Student: How can a small binder grip a site that mixes oily side chains with charged and polar ones, which are costly to take out of water? The target is a DUF1798 family protein from Bacillus.

Target sequence: MSEYKKLYDFTKDLLEAAVKAYARFEEIKESKTDADFYKEVKPFVDETAKLTDQWKKAAIDWITKEKPRNFHKKQIEDCSKNIEMISIQAFFSITSRKRFIDHFQSVRFLLTGLLMELESKK

Starting minibinder: NEELKRRLDGYLRRYSAEPLRYALLMLLRFTMTGEEEAAIEAATQDELRAMLVDYFAREAEAGGTEND

This is the structural model for those sequences.
Amino acid sequence: MSEYKKLYDFTKDLLEAAVKAYARFEEIKESKTDADFYKEVKPFVDETAKLTDQWKKAAIDWITKEKPRNFHKKQIEDCSKNIEMISIQAFFSITSRKRFIDHFQSVRFLLTGLLMELESKK
Amino acid sequence: NEELKRRLDGYLRRYSAEPLRYALLMLLRFTMTGEEEAAIEAATQDELRAMLVDYFAREAEAGGTEND
Repeated sequence: MSEYKKLYDFTKDLLEAAVKAYARFEEIKESKTDADFYKEVKPFVDETAKLTDQWKKAAIDWITKEKPRNFHKKQIEDCSKNIEMISIQAFFSITSRKRFIDHFQSVRFLLTGLLMELESKK
Repeated sequence: NEELKRRLDGYLRRYSAEPLRYALLMLLRFTMTGEEEAAIEAATQDELRAMLVDYFAREAEAGGTEND
């Protein structure tokens, strides 16, 4: 647990960022108003990207060392791509709702599954 | 589909080059080649808008056009 506490914390924070992106997406889709690029979009996306990079590195290291049964490098890579997509797509009212929600659900399922796995391996 | 691309193009005209470039770089940072990155870095607003029209059109086709 202590060695992987950072992975757990990154995963938790990344899930929170994804949930924020989904909430913001719904607000923008309904209102059809754009967010301020410099005050909101760029800061959120920059912060999420840094967290994604830290998480990806920690998650791949964990997979390499522990070889967990239900987690693979490709899932981490795909989740990283999906997080990046939703983090910026959330702010564009022209984004497809179906595509956004599909990517968000994929991200949520992987991240919550990882949190559960890390909790069970204290 | 030409009508979807026209709508996307019109929407994206509200942005200057900087937001469009940033969006492309972030959306593609795990998949783009060095050549693609260089093209985005050097692109004009018109070119960036065309690239993003392409991106969102492909996303819409993959997900269907339920309510944009």

Tutor: We can compare variants, each made from the current lead, the best design so far. Every structure and every gain, loss or tie is a computational estimate rather than a measurement.

Student: The first round is L12N. Leu12, in the binder's first helix, rests against target Phe92 and Ile94. Is binding lower or higher after the change?

Tutor: Lower, by prediction. Asn12 only grazes target Asp34 and Phe92. A polar amide is probably a poor cover for this hydrophobic patch, and the starting design remains the current lead.

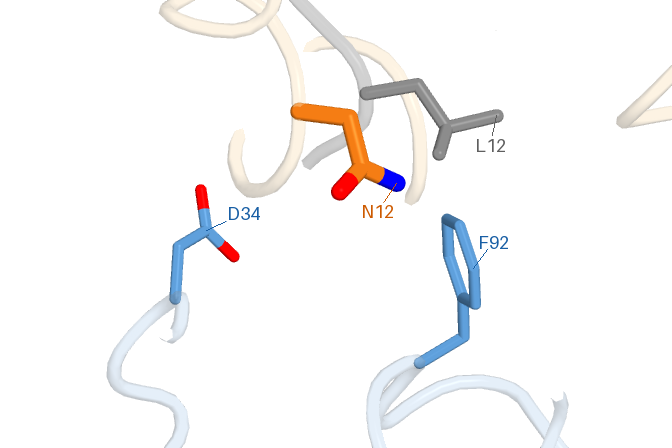
L12N beside target Asp34 and Phe92, with the old side chain gray, the new one orange and target residues blue. Dashes in these pictures mark polar contacts in a single prediction; the text goes by what most predictions agree on, which may be fewer bonds.

Student: Tyr22, in the binder's second helix, touches target Phe37, Lys42, Val45 and Ile88 and hydrogen-bonds to Asp46. Should Y22L count as a gain-of-binding variant?

Tutor: No, it loses a great deal of predicted binding. Leu22 reaches only target Phe37 and Lys42. It apparently lacks the length to span this surface, and has no hydroxyl for Asp46.

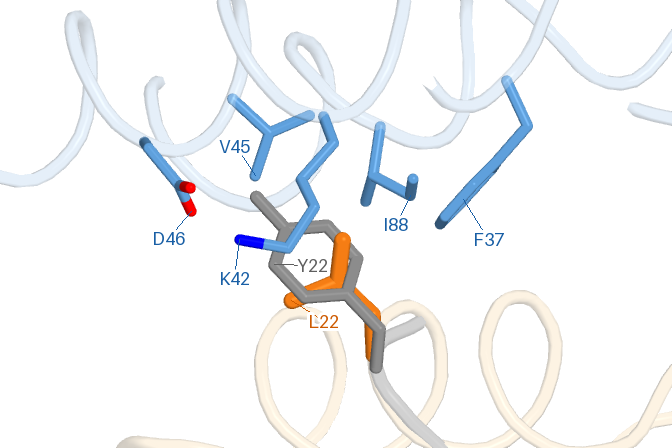
Y22L with target Phe37, Lys42, Val45, Asp46 and Ile88.

Student: Binder loop residue Phe30 lies against target Ser80, Lys81 and Glu84. Would F30Y make binding weaker or stronger?

Tutor: Stronger, the model suggests, so F30Y joins the current lead. Tyr30 still touches target Lys81 and Glu84 and adds a hydrogen bond to the latter, which may suit this polar area.

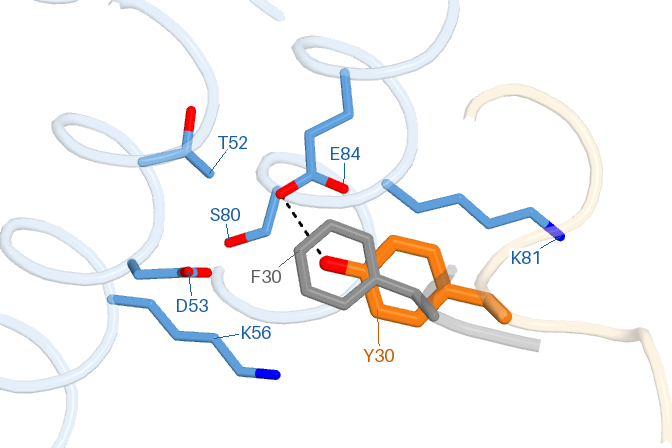
F30Y with target residues including Ser80, Lys81 and Glu84.

Student: Glu59, in the binder's fourth helix, forms a salt bridge with target Arg99. Does E59W lower or raise binding?

Tutor: It lowers predicted binding sharply. Trp59 touches more of the target, including Met85, Gln89, Thr95 and His103, but the salt bridge disappears, and binder Tyr22 and Ala23 lose target Ile88. The bulky ring may disturb the fit while sacrificing a useful charge pair.

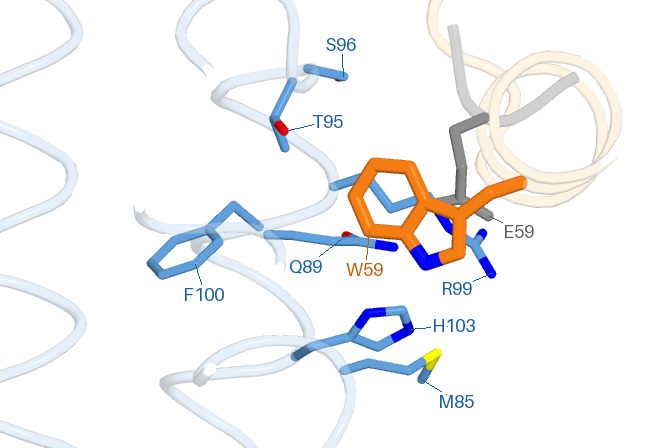
E59W with target residues including Met85, Gln89, Arg99 and His103.

Student: Next door, binder Ala60 just brushes target Ser96. Is A60K a gain-of-binding change?

Tutor: Yes, it is predicted to gain binding, and it is carried forward. Lys60 lies against target Ile94 and Ser96 and hydrogen-bonds to the Ile94 backbone. Those contacts seem to outweigh the nearby positive charge of target Lys29.

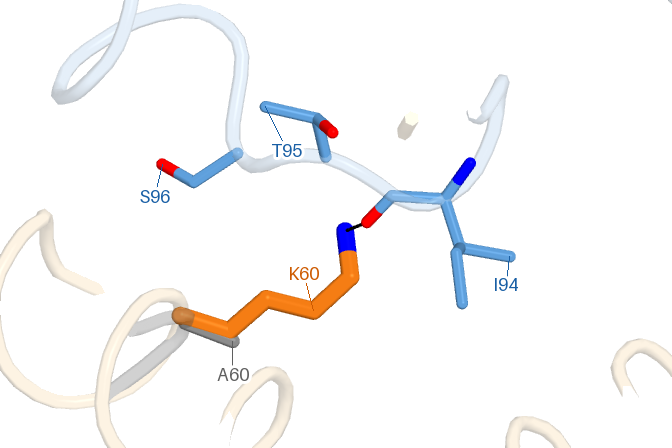
A60K with target Ile94, Thr95 and Ser96.

Student: Back at binder Leu12, which covers target Phe92 and Ile94, would L12Y bind more weakly or more strongly than the current lead?

Tutor: Far more weakly, by prediction. Tyr12 keeps target Phe92 but loses Ile94, and binder Ala23 and Leu27 also lose contacts. Taken with asparagine, this suggests that the position needs both leucine's shape and its nonpolar character.

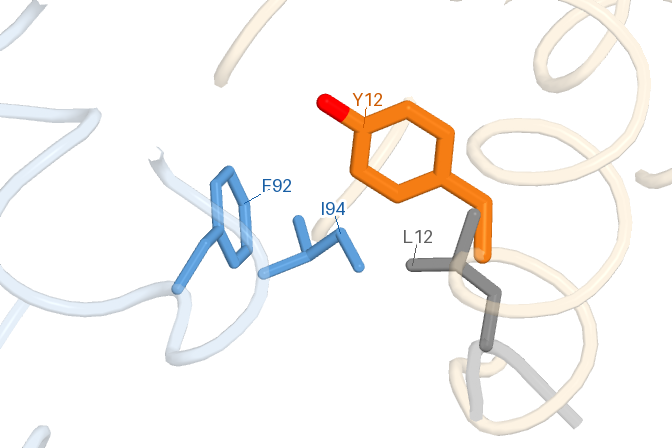
L12Y with target Phe92 and Ile94.

Student: Ala62, in the binder's fourth helix, sits against target Arg99. Is binding lower or higher after A62G?

Tutor: Lower, in the model. Gly62 hardly reaches that arginine. Removing the methyl group probably costs some packing, and glycine may also loosen the helix.

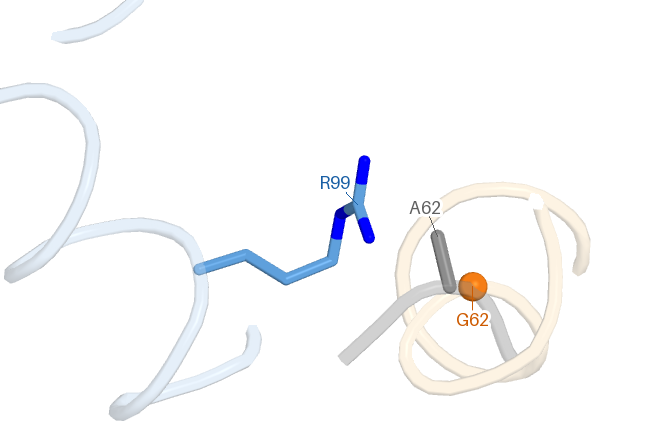
A62G with target Arg99.

Student: Binder loop residue Tyr15 hydrogen-bonds to target Asp34 and leans on Phe92. Should Y15V be considered a gain?

Tutor: No, it is expected to lose binding. Val15 makes no lasting contact with the target, probably because it is too short. Binder Tyr11 picks up a hydrogen bond to target Asp34, apparently without making up the difference.

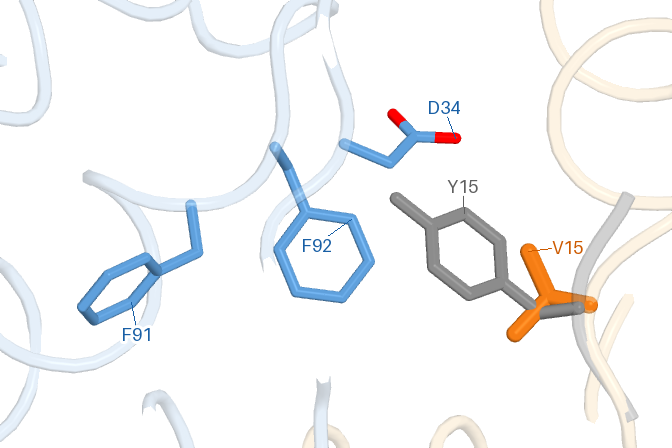
Y15V with target Asp34, Phe91 and Phe92.

Student: Thr65, in the binder's tail, has no stable contact with the target. Would T65D make binding weaker or stronger?

Tutor: Stronger, according to the prediction, and T65D enters the current lead. Asp65 hydrogen-bonds to target Ser96 and the backbone of Arg97. Its carboxylate plausibly anchors the tail beside a positively charged stretch of the target.

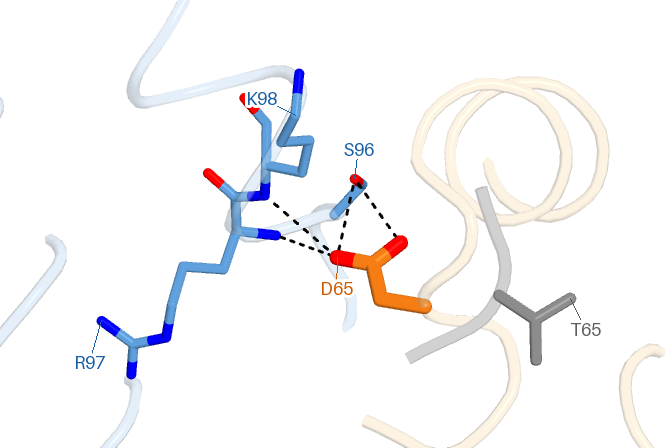
T65D with target Ser96, Arg97 and Lys98.

Student: Binder loop residue Arg29 makes a salt bridge with target Glu84. Is binding lower or higher after R29N?

Tutor: Neither; predicted binding is essentially the same. Asn29 hydrogen-bonds to that glutamate, so a neutral polar partner may be enough here. The current lead keeps Arg29.

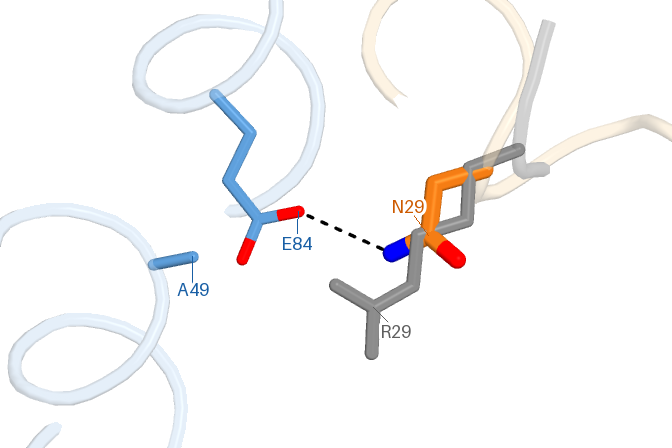
R29N with target Ala49 and Glu84.

Student: Binder Asp65 holds on to target Ser96 and the Arg97 backbone. Does D65K count as a gain-of-binding variant?

Tutor: No, computed binding falls. Lys65 finds no steady partner. Its side chain cannot accept hydrogen bonds as aspartate does, and target Arg97 and Lys98 may repel it.

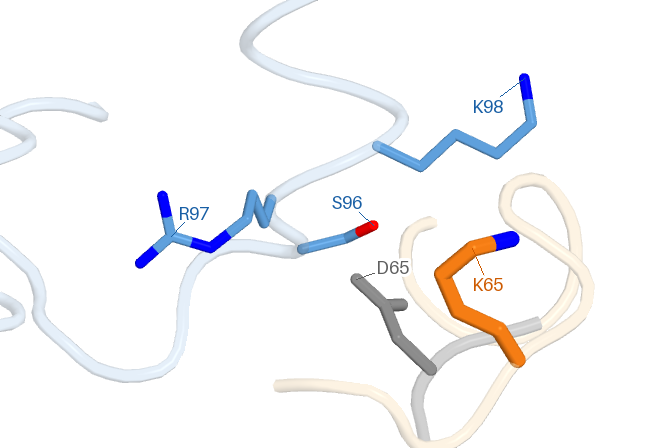
D65K with target Ser96, Arg97 and Lys98.

Student: Phe56, in the binder's fourth helix, nestles against target Phe92, Ile94 and Thr95. Would F56M weaken or strengthen binding?

Tutor: Weaken it, the model predicts. Met56 keeps target Phe92 and Ile94 but loses Thr95, while binder Leu12 loses its packing against the first two. The rigid ring may help organize its neighbors in a way flexible methionine cannot.

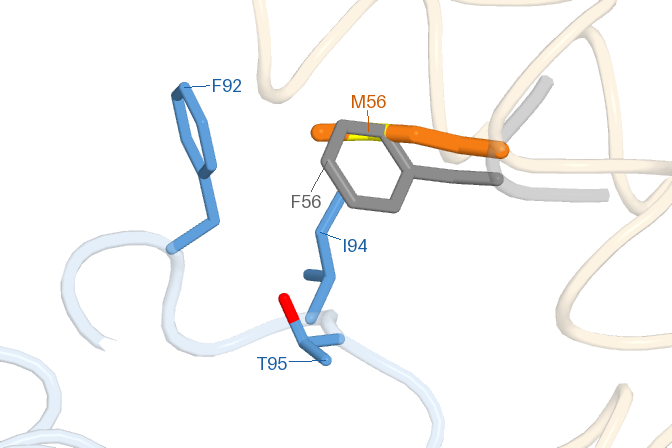
F56M with target Phe92, Ile94 and Thr95.

Student: Leu8, in the binder's first helix, touches target Ile94. Is binding lower or higher with L8E?

Tutor: Much lower, by prediction. Glu8 still touches target Ile94, which likely puts a charge in an unwelcoming, oily setting. Binder Lys60 also stops packing against that isoleucine, and binder Tyr15 loses its hydrogen bond to target Asp34.

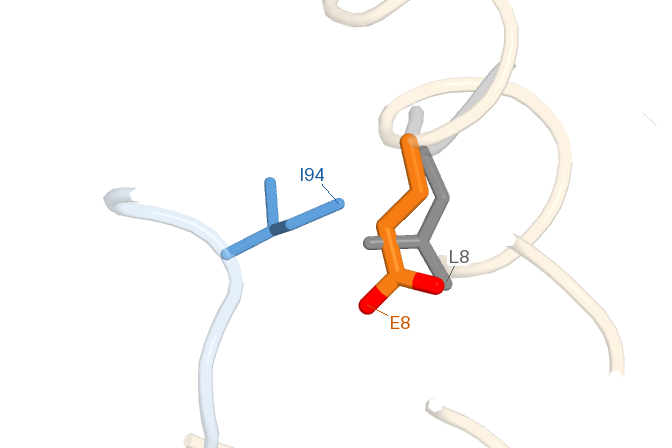
L8E with target Ile94.

Student: Binder Glu59 still pairs with target Arg99. Should E59Y be considered a gain?

Tutor: No, the predicted loss is large. Tyr59 spreads over the target, hydrogen-bonding to Gln89, His103 and the backbones of Arg99 and Phe100. Like tryptophan, though, it gives up the salt bridge, which seems to matter more than the added contacts.

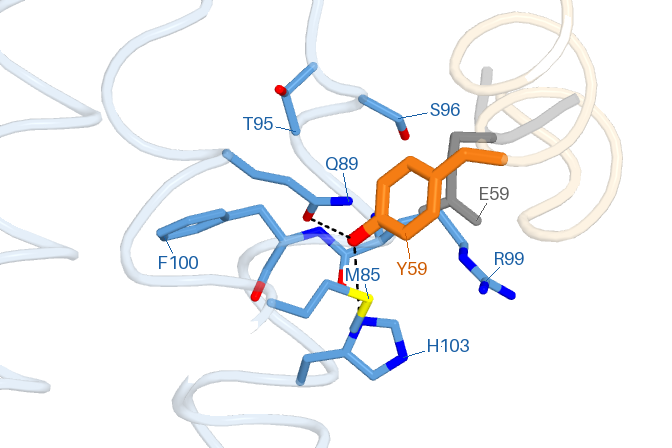
E59Y with target residues including Gln89, Arg99, Phe100 and His103.

Student: Binder Tyr30 touches target Lys81 and hydrogen-bonds to Glu84. Would the reversal, Y30F, bind more weakly or more strongly?

Tutor: Probably neither; the predictions are roughly equal, and Tyr30 stays. Phe30 lies against target Ser80, Lys81 and Glu84 without the hydrogen bond. The contacts do not explain why tyrosine helps earlier yet is dispensable here, so that bond deserves limited credit.

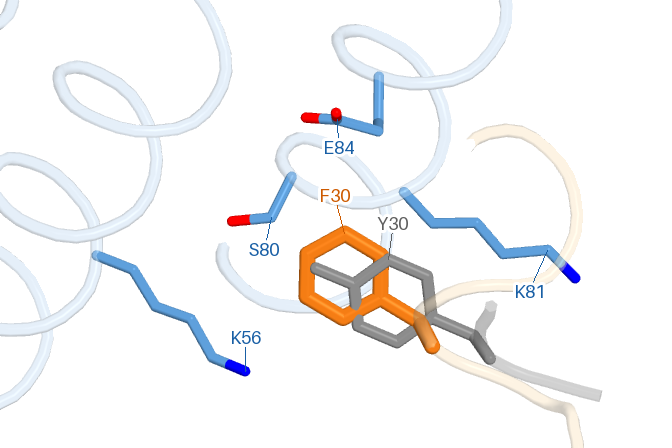
Y30F with target Lys56, Ser80, Lys81 and Glu84.

Student: With binder Tyr30 still against target Lys81 and Glu84, is binding lower or higher after Y30H?

Tutor: Neither; it is modelled as about the same, so the current lead stands. His30 touches target Lys81 and hydrogen-bonds to Glu84. This position appears to accept several kinds of ring.

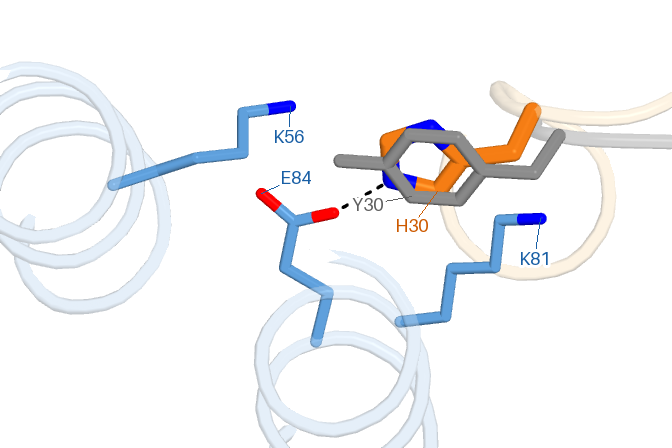
Y30H with target Lys56, Lys81 and Glu84.

Student: Which design comes out best overall?

Tutor: The one carrying F30Y, A60K and T65D. It is predicted to bind far better than the start, and its interface is modelled with confidence.

Final sequence: NEELKRRLDGYLRRYSAEPLRYALLMLLRYTMTGEEEAAIEAATQDELRAMLVDYFAREKEAGGDEND

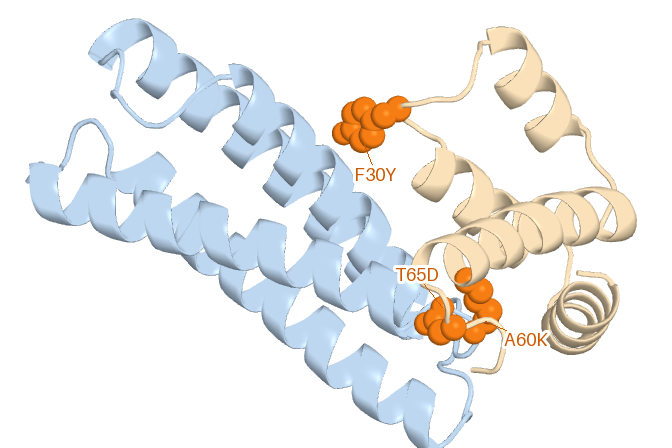
The whole final complex, with the target pale blue, the binder pale orange and the side chains changed by F30Y, A60K and T65D as orange spheres.

Student: What does this target want from a binder?

Tutor: The predictions favor a well-fitted nonpolar cover for target Phe92 and Ile94, supplied by binder Leu8, Leu12 and Phe56. They also favor tyrosines at binder positions 15 and 22, which combine packing with hydrogen bonds to target Asp34 and Asp46, respectively.

Further along the binder, they favor Glu59 and Ala62 against target Arg99, lysine at 60 reaching the target's Ile94 backbone, and aspartate at 65 beside target Ser96 and Arg97. Binder position 29 tolerates arginine or asparagine, and position 30 takes any of the rings tried.

The changes to avoid in the binder, by these estimates, are polar or differently shaped side chains in the nonpolar cover, shorter replacements for Tyr15 and Tyr22, glycine at 62, lysine at 65, and large aromatics at 59, even when they touch more of the target.